# Side chains at the interface: a minibinder for MarR

The target is the multiple antibiotic resistance protein MarR, from Gammaproteobacteria.

Target sequence: MSDKRISIASLRLRQKSNWPSMYEATHPAVLRILRASDIFMGQTAQSLKHLQLSHAEFDALATIRAQPAPYQISPTELCKTLLISSGGLTKLLYRLEAAGYITRPPSSEDRRSLLVQLSPKGKEIIESLVGPTKTLHTERLRNLTSEEQQQLDNLLDKVLADYES

Starting binder sequence: MIEELRKLTDDELFDKIDELAEDLYYIAVDEGDPEDKVLLERSFKLYDKYSDSFEGVVFIYNFLYDANKNR

Predicted complex (target, then binder):
Amino acid sequence: MSDKRISIASLRLRQKSNWPSMYEATHPAVLRILRASDIFMGQTAQSLKHLQLSHAEFDALATIRAQPAPYQISPTELCKTLLISSGGLTKLLYRLEAAGYITRPPSSEDRRSLLVQLSPKGKEIIESLVGPTKTLHTERLRNLTSEEQQQLDNLLDKVLADYES
Amino acid sequence: MIEELRKLTDDELFDKIDELAEDLYYIAVDEGDPEDKVLLERSFKLYDKYSDSFEGVVFIYNFLYDANKNR
């Protein structure tokens, strides 16, 4: 079966004709944000297939790498800072450790818990993805001028302000 | 108790599962009993198979709770 998506414009016309109250209740910008998110997440997942990394695993490694050296974080704090929600944090960490991308050193603050630390191999792999990430982000926004990209960023920041405060 | 778990949001329930799984992982590392790793790996399979219903999630929770209690 084809997985080609109906355009937001066509979806809006269909709603207007057949379900006007939902057409009035929704905003095309919200629908386009959701559509863009779905497409972009799929592109990232596809770009990671050759490394056998899931999007969630990529996000976890990137989050750990963003910590100050030596790139350590507690599992609780990692869960709070993940860009996307994870319903299986321990399974995620177990897979990353098995791949050699992280280690689990003891916590000096809580002796009954283990931290998450980026390994040298994990650091190499996540840093190698900076170039491909730049390529994807550039291509996603290629139809916008630099000024339009800045405007989009500013507008999305405003949309998110009450959720991120 | 199942009634107590029913009061939780999905996120809260999954957080409890993650806490129990991390505890079991710590025990497996600290004590070195290979059975604890086997139980942990079974919980991952149960999560993959049953995590899309409340009854399935309760089953996963109870499995992990028992695994930690028996350590």

All structures and binding effects here are computed rather than measured, and only experiments could confirm them.

## 1. Position 18

Q: True or false: histidine in place of the binder's Asp18 strengthens predicted binding.

A: False; predicted binding gets weaker. Asp18, on helix 2, lies against the target's Gly88 and Leu89 and hydrogen-bonds to the Leu89 backbone. A small carboxylate may suit that spot, but the mutant has no reliable pose to confirm this.

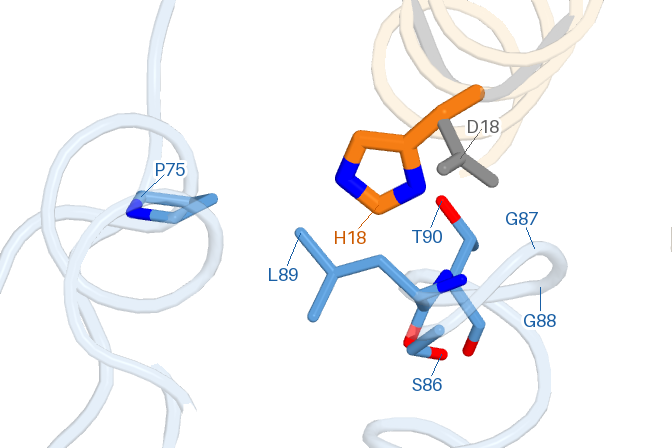
Histidine (orange) in place of Asp18 (gray), overlaid on the earlier pose, with target residues including Gly88 and Leu89 in blue. The close-ups each come from a single predicted structure, whose polar contacts are dashed; the discussion ignores those that don't recur across predictions.

## 2. Position 25

Q: What would you expect arginine in place of the binder's Tyr25 to do to binding?

A: Weaken it, according to the prediction. Tyr25, on helix 2, rests against the target's Tyr94, Arg104 and Leu114 and hydrogen-bonds to Glu97. The mutant's placement is uncertain, but it plausibly suffers from losing the ring and bringing positive charge near Arg104.

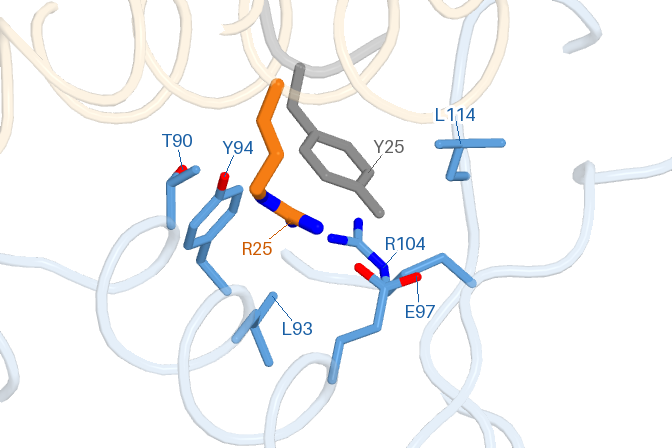
Arginine in place of Tyr25, overlaid on the earlier pose near target Tyr94, Glu97 and Arg104.

## 3. Position 44

Q: If the binder had asparagine in place of Phe44, would binding suffer?

A: Yes, it is predicted to suffer. From helix 3, Phe44 covers the target's Thr90, Lys91 and Tyr94. A small polar amide probably cannot replace that broad nonpolar surface, though the mutant's contacts are unresolved.

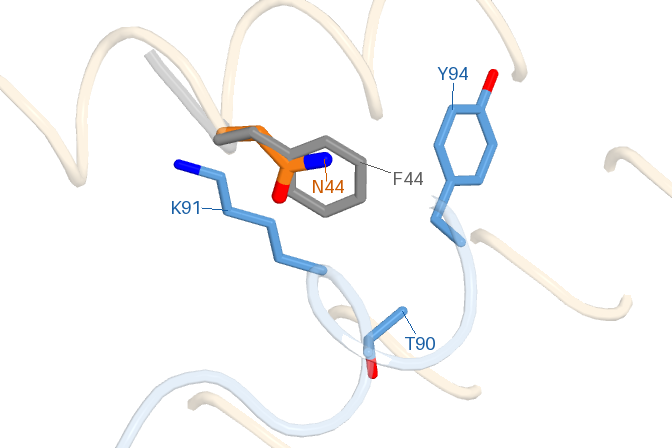
Asparagine in place of Phe44, overlaid on the earlier pose near target Thr90, Lys91 and Tyr94.

## 4. Positions 25, 37 and 48

Q: True or false: predicted binding improves with leucine in place of the binder's Tyr25 and tyrosines in place of Lys37 and Asp48.

A: False; modelled binding weakens. The mutant gives up the groups that bond to the target's Glu97 and form a salt bridge with its Lys91, whereas Lys37 only grazes target Tyr94. With simultaneous substitutions and no dependable pose, the blame cannot be divided.

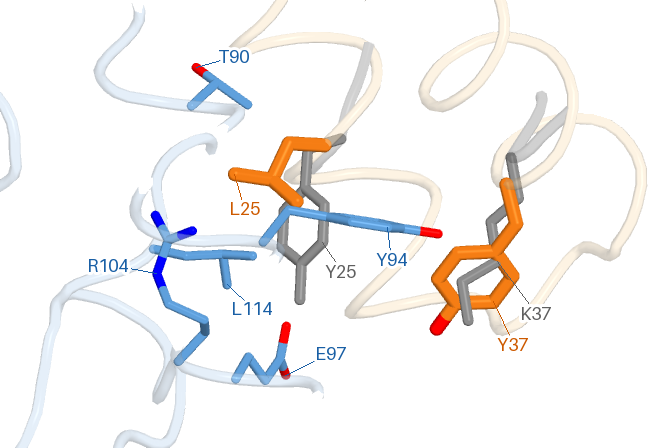
Leucine in place of Tyr25 and tyrosine in place of Lys37, overlaid on the earlier pose near target Tyr94 and Glu97.

## 5. Position 30

Q: What, if anything, should arginine in place of the binder's Asp30 do to binding?

A: It is predicted to strengthen it, and this mutant becomes the running best. Neither side chain at this helix 2 position keeps a lasting contact with MarR, so the contacts do not explain the gain.

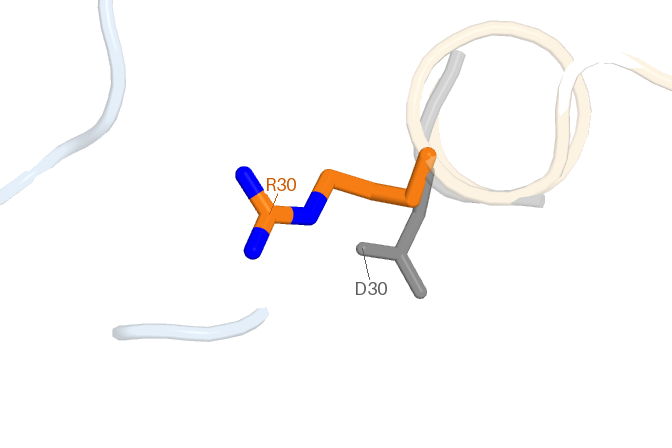
Arginine in place of Asp30, with no target residue near enough to draw.

## 6. Position 22

Q: Would binding suffer with leucine in place of the binder's Glu22?

A: Yes, the predicted loss is large. Glu22, on helix 2, touches the target's Pro75, hydrogen-bonds to Thr90 and forms a salt bridge with Arg104. The mutant cannot be placed reliably, but leucine's side chain can make neither polar interaction, a likely cause.

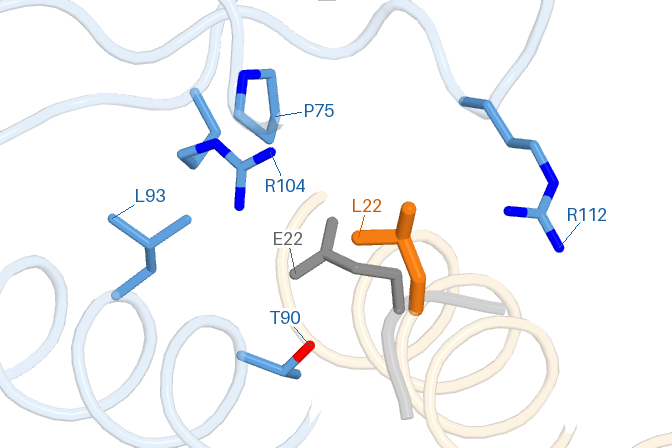
Leucine in place of Glu22, near target Pro75, Thr90 and Arg104.

## 7. Positions 18, 30 and 36

Q: True or false: histidine in place of the binder's Asp18, tyrosine in place of Arg30 and alanine in place of Asp36 together strengthen predicted binding.

A: True, predicted binding improves, and all three enter the running best. His18 lies against the target's Ser86 and Leu89, giving up aspartate's hydrogen bonds to the target backbone. Tyr30 reaches target Leu114, while position 36, on helix 3, still has no stable contact.

Elsewhere, the backbones of binder Phe14 and Asp15 gain hydrogen bonds to target Ser86. Binder Glu22 loses its contact with target Pro75 and its backbone bond to Thr90, and binder Tyr26 loses its bond to target Arg111. Histidine alone fares worse in the starting design, so context seems to matter, but no single substitution can take the credit.

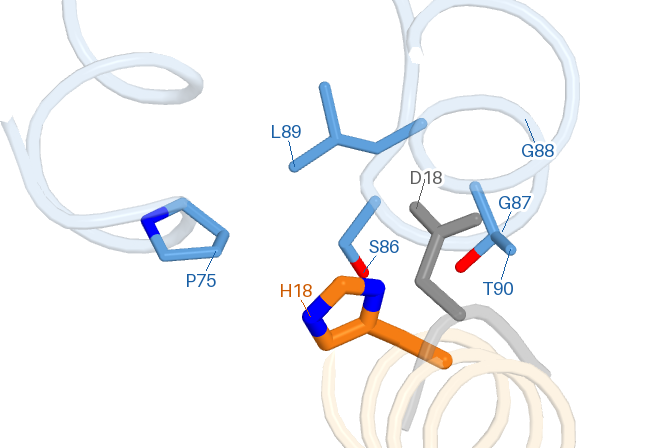
Histidine in place of Asp18, near target Ser86, Gly88 and Leu89.

## 8. Position 25

Q: How would you expect isoleucine in place of the binder's Tyr25 to affect binding?

A: It weakens predicted binding greatly and leaves no trustworthy pose. Isoleucine is hydrophobic, but it has neither a flat ring to lay against the target's Tyr94, Arg104 and Leu114 nor a hydroxyl for Glu97. Nonpolar bulk alone seems insufficient.

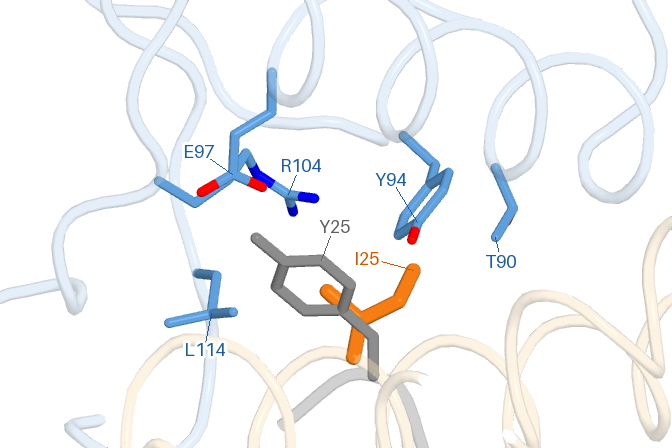
Isoleucine in place of Tyr25, near target Tyr94, Glu97 and Leu114.

## 9. Position 14

Q: If the binder had tyrosine in place of Phe14, would binding suffer?

A: Yes, modelled binding suffers. Phe14, on helix 2, touches the target's Ser85 and Gly87. Tyrosine keeps the Gly87 contact and the backbone bond to Ser86 but loses Ser85, perhaps because the added hydroxyl makes the ring sit differently.

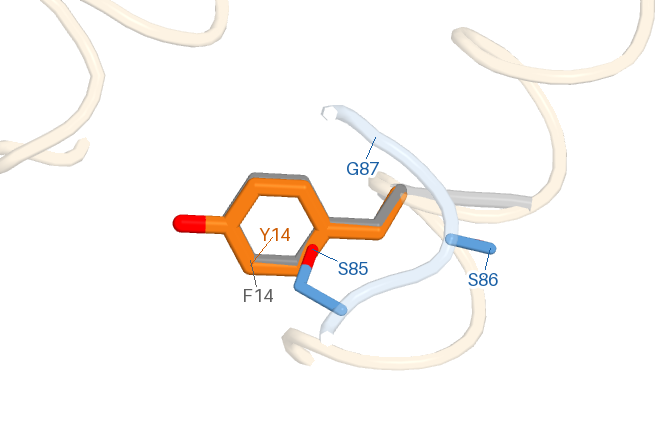
Tyrosine in place of Phe14, near target Ser85, Ser86 and Gly87.

## 10. Position 14

Q: True or false: glutamine in place of the binder's Phe14 strengthens predicted binding.

A: True, computed binding improves, and Gln14 joins the running best. It retains the contact with target Ser85 and the backbone bond to Ser86, and now hydrogen-bonds to the Gly87 backbone. Glycine leaves its backbone accessible, which may make a flexible amide a better partner than a ring.

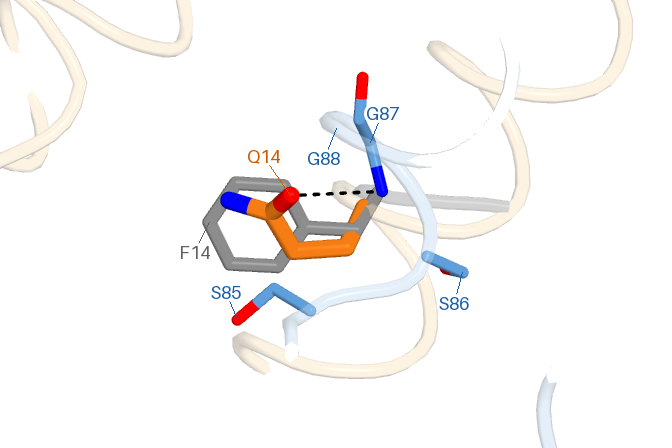
Glutamine in place of Phe14, near target Ser85, Ser86 and Gly87.

## 11. Positions 18, 26 and 44

Q: What would you expect from arginine in place of the binder's His18, isoleucine in place of Tyr26 and tyrosine in place of Phe44?

A: Much weaker predicted binding, with a shifted pose. Arg18 hydrogen-bonds to the target's Ser86 and Thr90, Ile26 keeps target Leu114 but loses Arg112, and Tyr44 leaves target Thr90 and Lys91 for Glu97 and Ala98. Binder Gln14 also loses its hold on target Ser85 through Gly87. New contacts apparently fail to compensate, though no one substitution can be blamed.

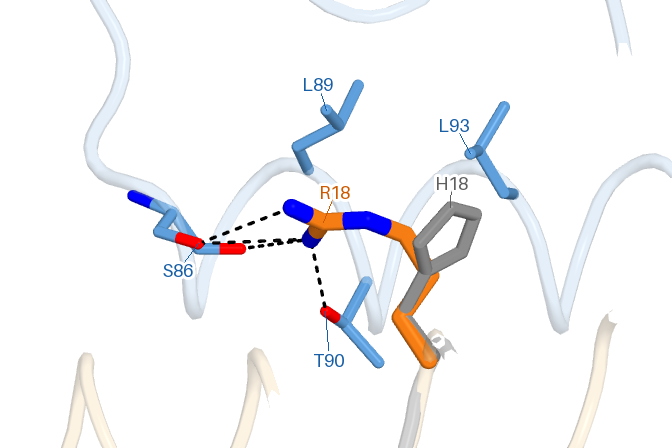
Arginine in place of His18, with the old binder overlaid on the new pose, near target Ser86, Leu89 and Thr90.

## 12. Position 18

Q: Would binding suffer with serine in place of the binder's His18?

A: No, it is predicted to hold about steady, and the running best keeps histidine. Serine loses target Leu89 but stays against Ser86 and hydrogen-bonds to its backbone. Binder Tyr47 meanwhile loses a bond to the target's Gly88 backbone, so gains and losses may roughly cancel.

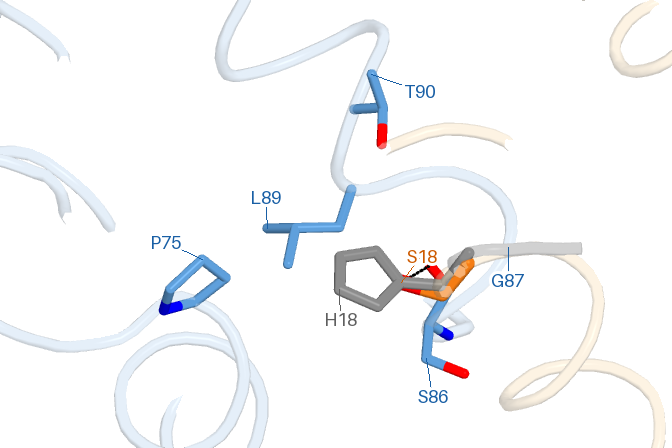
Serine in place of His18, near target Ser86 and Leu89.

## 13. Position 14

Q: True or false: leucine in place of the binder's Gln14 strengthens predicted binding.

A: False; predicted binding gets far weaker. Leucine touches target Gly87 but cannot hydrogen-bond through its side chain, and it loses Ser85. Binder Ile17 also leaves Gly87, and binder Tyr47 trades its bond to target Gly88 for one to Ser85. Since leucine and glutamine are similar in size, the amide probably matters.

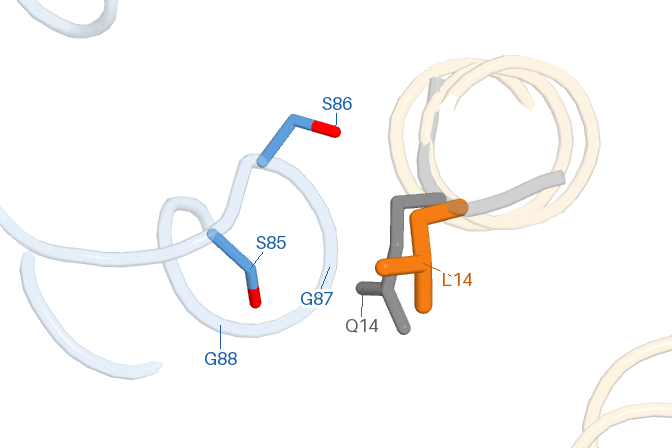
Leucine in place of Gln14, near target Ser85, Gly87 and Gly88.

## 14. Position 44

Q: What should tryptophan in place of the binder's Phe44 do to binding?

A: It sharply weakens modelled binding. Tryptophan keeps the target's Lys91 and Tyr94 but loses Thr90. Binder Leu40 and Glu41 no longer nestle against Tyr94, and binder Tyr47 loses its bond to target Gly88, suggesting that the larger ring disturbs its neighbours' fit.

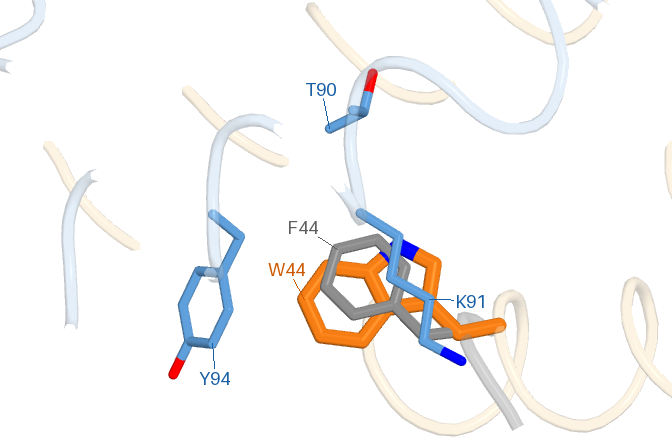
Tryptophan in place of Phe44, near target Thr90, Lys91 and Tyr94.

## 15. Position 18

Q: If the binder had threonine in place of His18, would binding suffer?

A: Yes, the prediction is much worse. Threonine touches target Leu89 but not Ser86, which histidine and serine both reach. Binder Gln14, Asp15 and Ile17 lose contacts with target Ser86 or Gly87, although binder Glu22 and Tyr26 regain target Pro75 and Arg111. Threonine's branch close to the backbone may unsettle this part of helix 2.

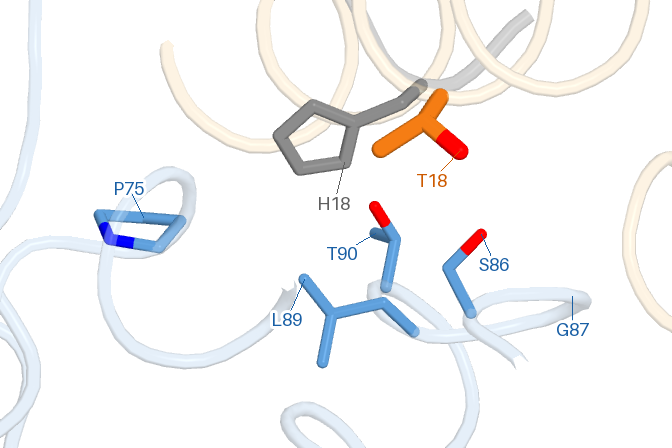
Threonine in place of His18, near target Ser86, Gly87 and Leu89.

## 16. Position 22

Q: True or false: glutamine in place of the binder's Glu22 strengthens predicted binding.

A: False; computed binding falls steeply. Glutamine still touches and hydrogen-bonds to target Thr90, but the salt bridge with Arg104 becomes an ordinary hydrogen bond. With the shape nearly unchanged, the missing negative charge is the likely cause, which also fits the leucine result here.

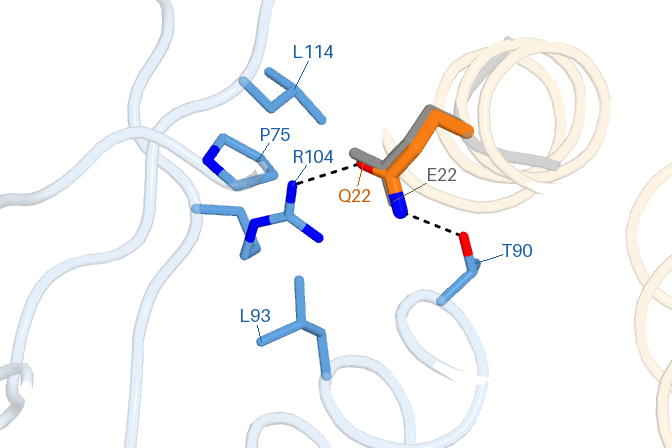
Glutamine in place of Glu22, near target Thr90 and Arg104.

## 17. Positions 15, 22 and 25

Q: What would you expect from asparagine in place of the binder's Asp15, glutamine in place of Glu22 and histidine in place of Tyr25?

A: A large drop in predicted binding, with no settled pose. The substitutions alter the partners of the target's Ser86, Arg104 and Glu97 at once. Gln22 is very costly alone, so this mutant says little about the other two.

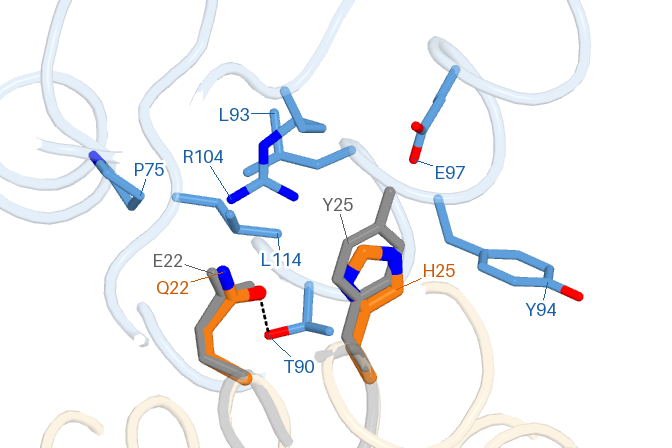
Histidine in place of Tyr25 and glutamine in place of Glu22, near target Thr90, Glu97 and Arg104.

## 18. Position 25

Q: Would binding suffer with lysine in place of the binder's Tyr25?

A: Yes, predicted binding suffers badly. Lysine could in principle pair with the target's Glu97, but no convincing pose emerges. Like arginine and isoleucine, it lacks the aromatic ring that seems to suit the target's Tyr94, Arg104 and Leu114.

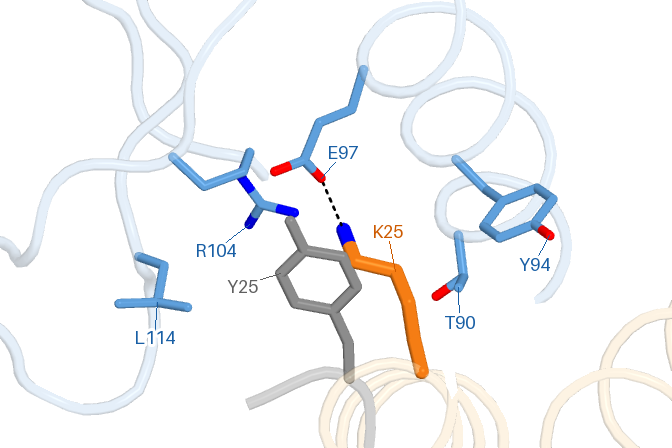
Lysine in place of Tyr25, near target Tyr94, Glu97 and Arg104.

## What MarR wants from a binder

The overall best is mutant 10, predicted to bind far better than the start. It carries glutamine in place of Phe14, histidine in place of Asp18, tyrosine in place of Asp30 and alanine in place of Asp36.

Its sequence: MIEELRKLTDDELQDKIHELAEDLYYIAVYEGDPEAKVLLERSFKLYDKYSDSFEGVVFIYNFLYDANKNR

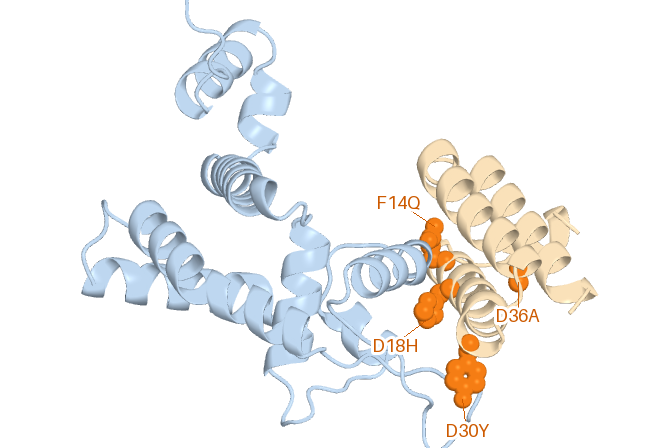
The whole final complex, with the target pale blue, the binder pale orange and the side chains that differ from the start as orange spheres.

On binder helix 2, the predictions favor a negative charge at position 22 to pair with target Arg104, and tyrosine at 25 to lie against target Tyr94 and Leu114 while bonding to Glu97. On helix 3 they favor phenylalanine at 44, across target Thr90, Lys91 and Tyr94. Binder Asp15, Tyr26, Glu41, Tyr47 and Asp48 are among the supporting contacts, though none is tested alone.

Facing target Ser85 through Leu89, the predictions favor glutamine at binder position 14 and, in the final background, histidine or serine at 18, both of which reach Ser86. Tyr30 and Ala36 are not among the final design's steady contacts, and their separate worth is unknown.

The predictions argue against removing the charge at binder position 22, putting aliphatic or positively charged side chains at 25, using leucine or tyrosine at 14 or threonine at 18, and giving position 44 either a small polar side chain or a bulkier ring.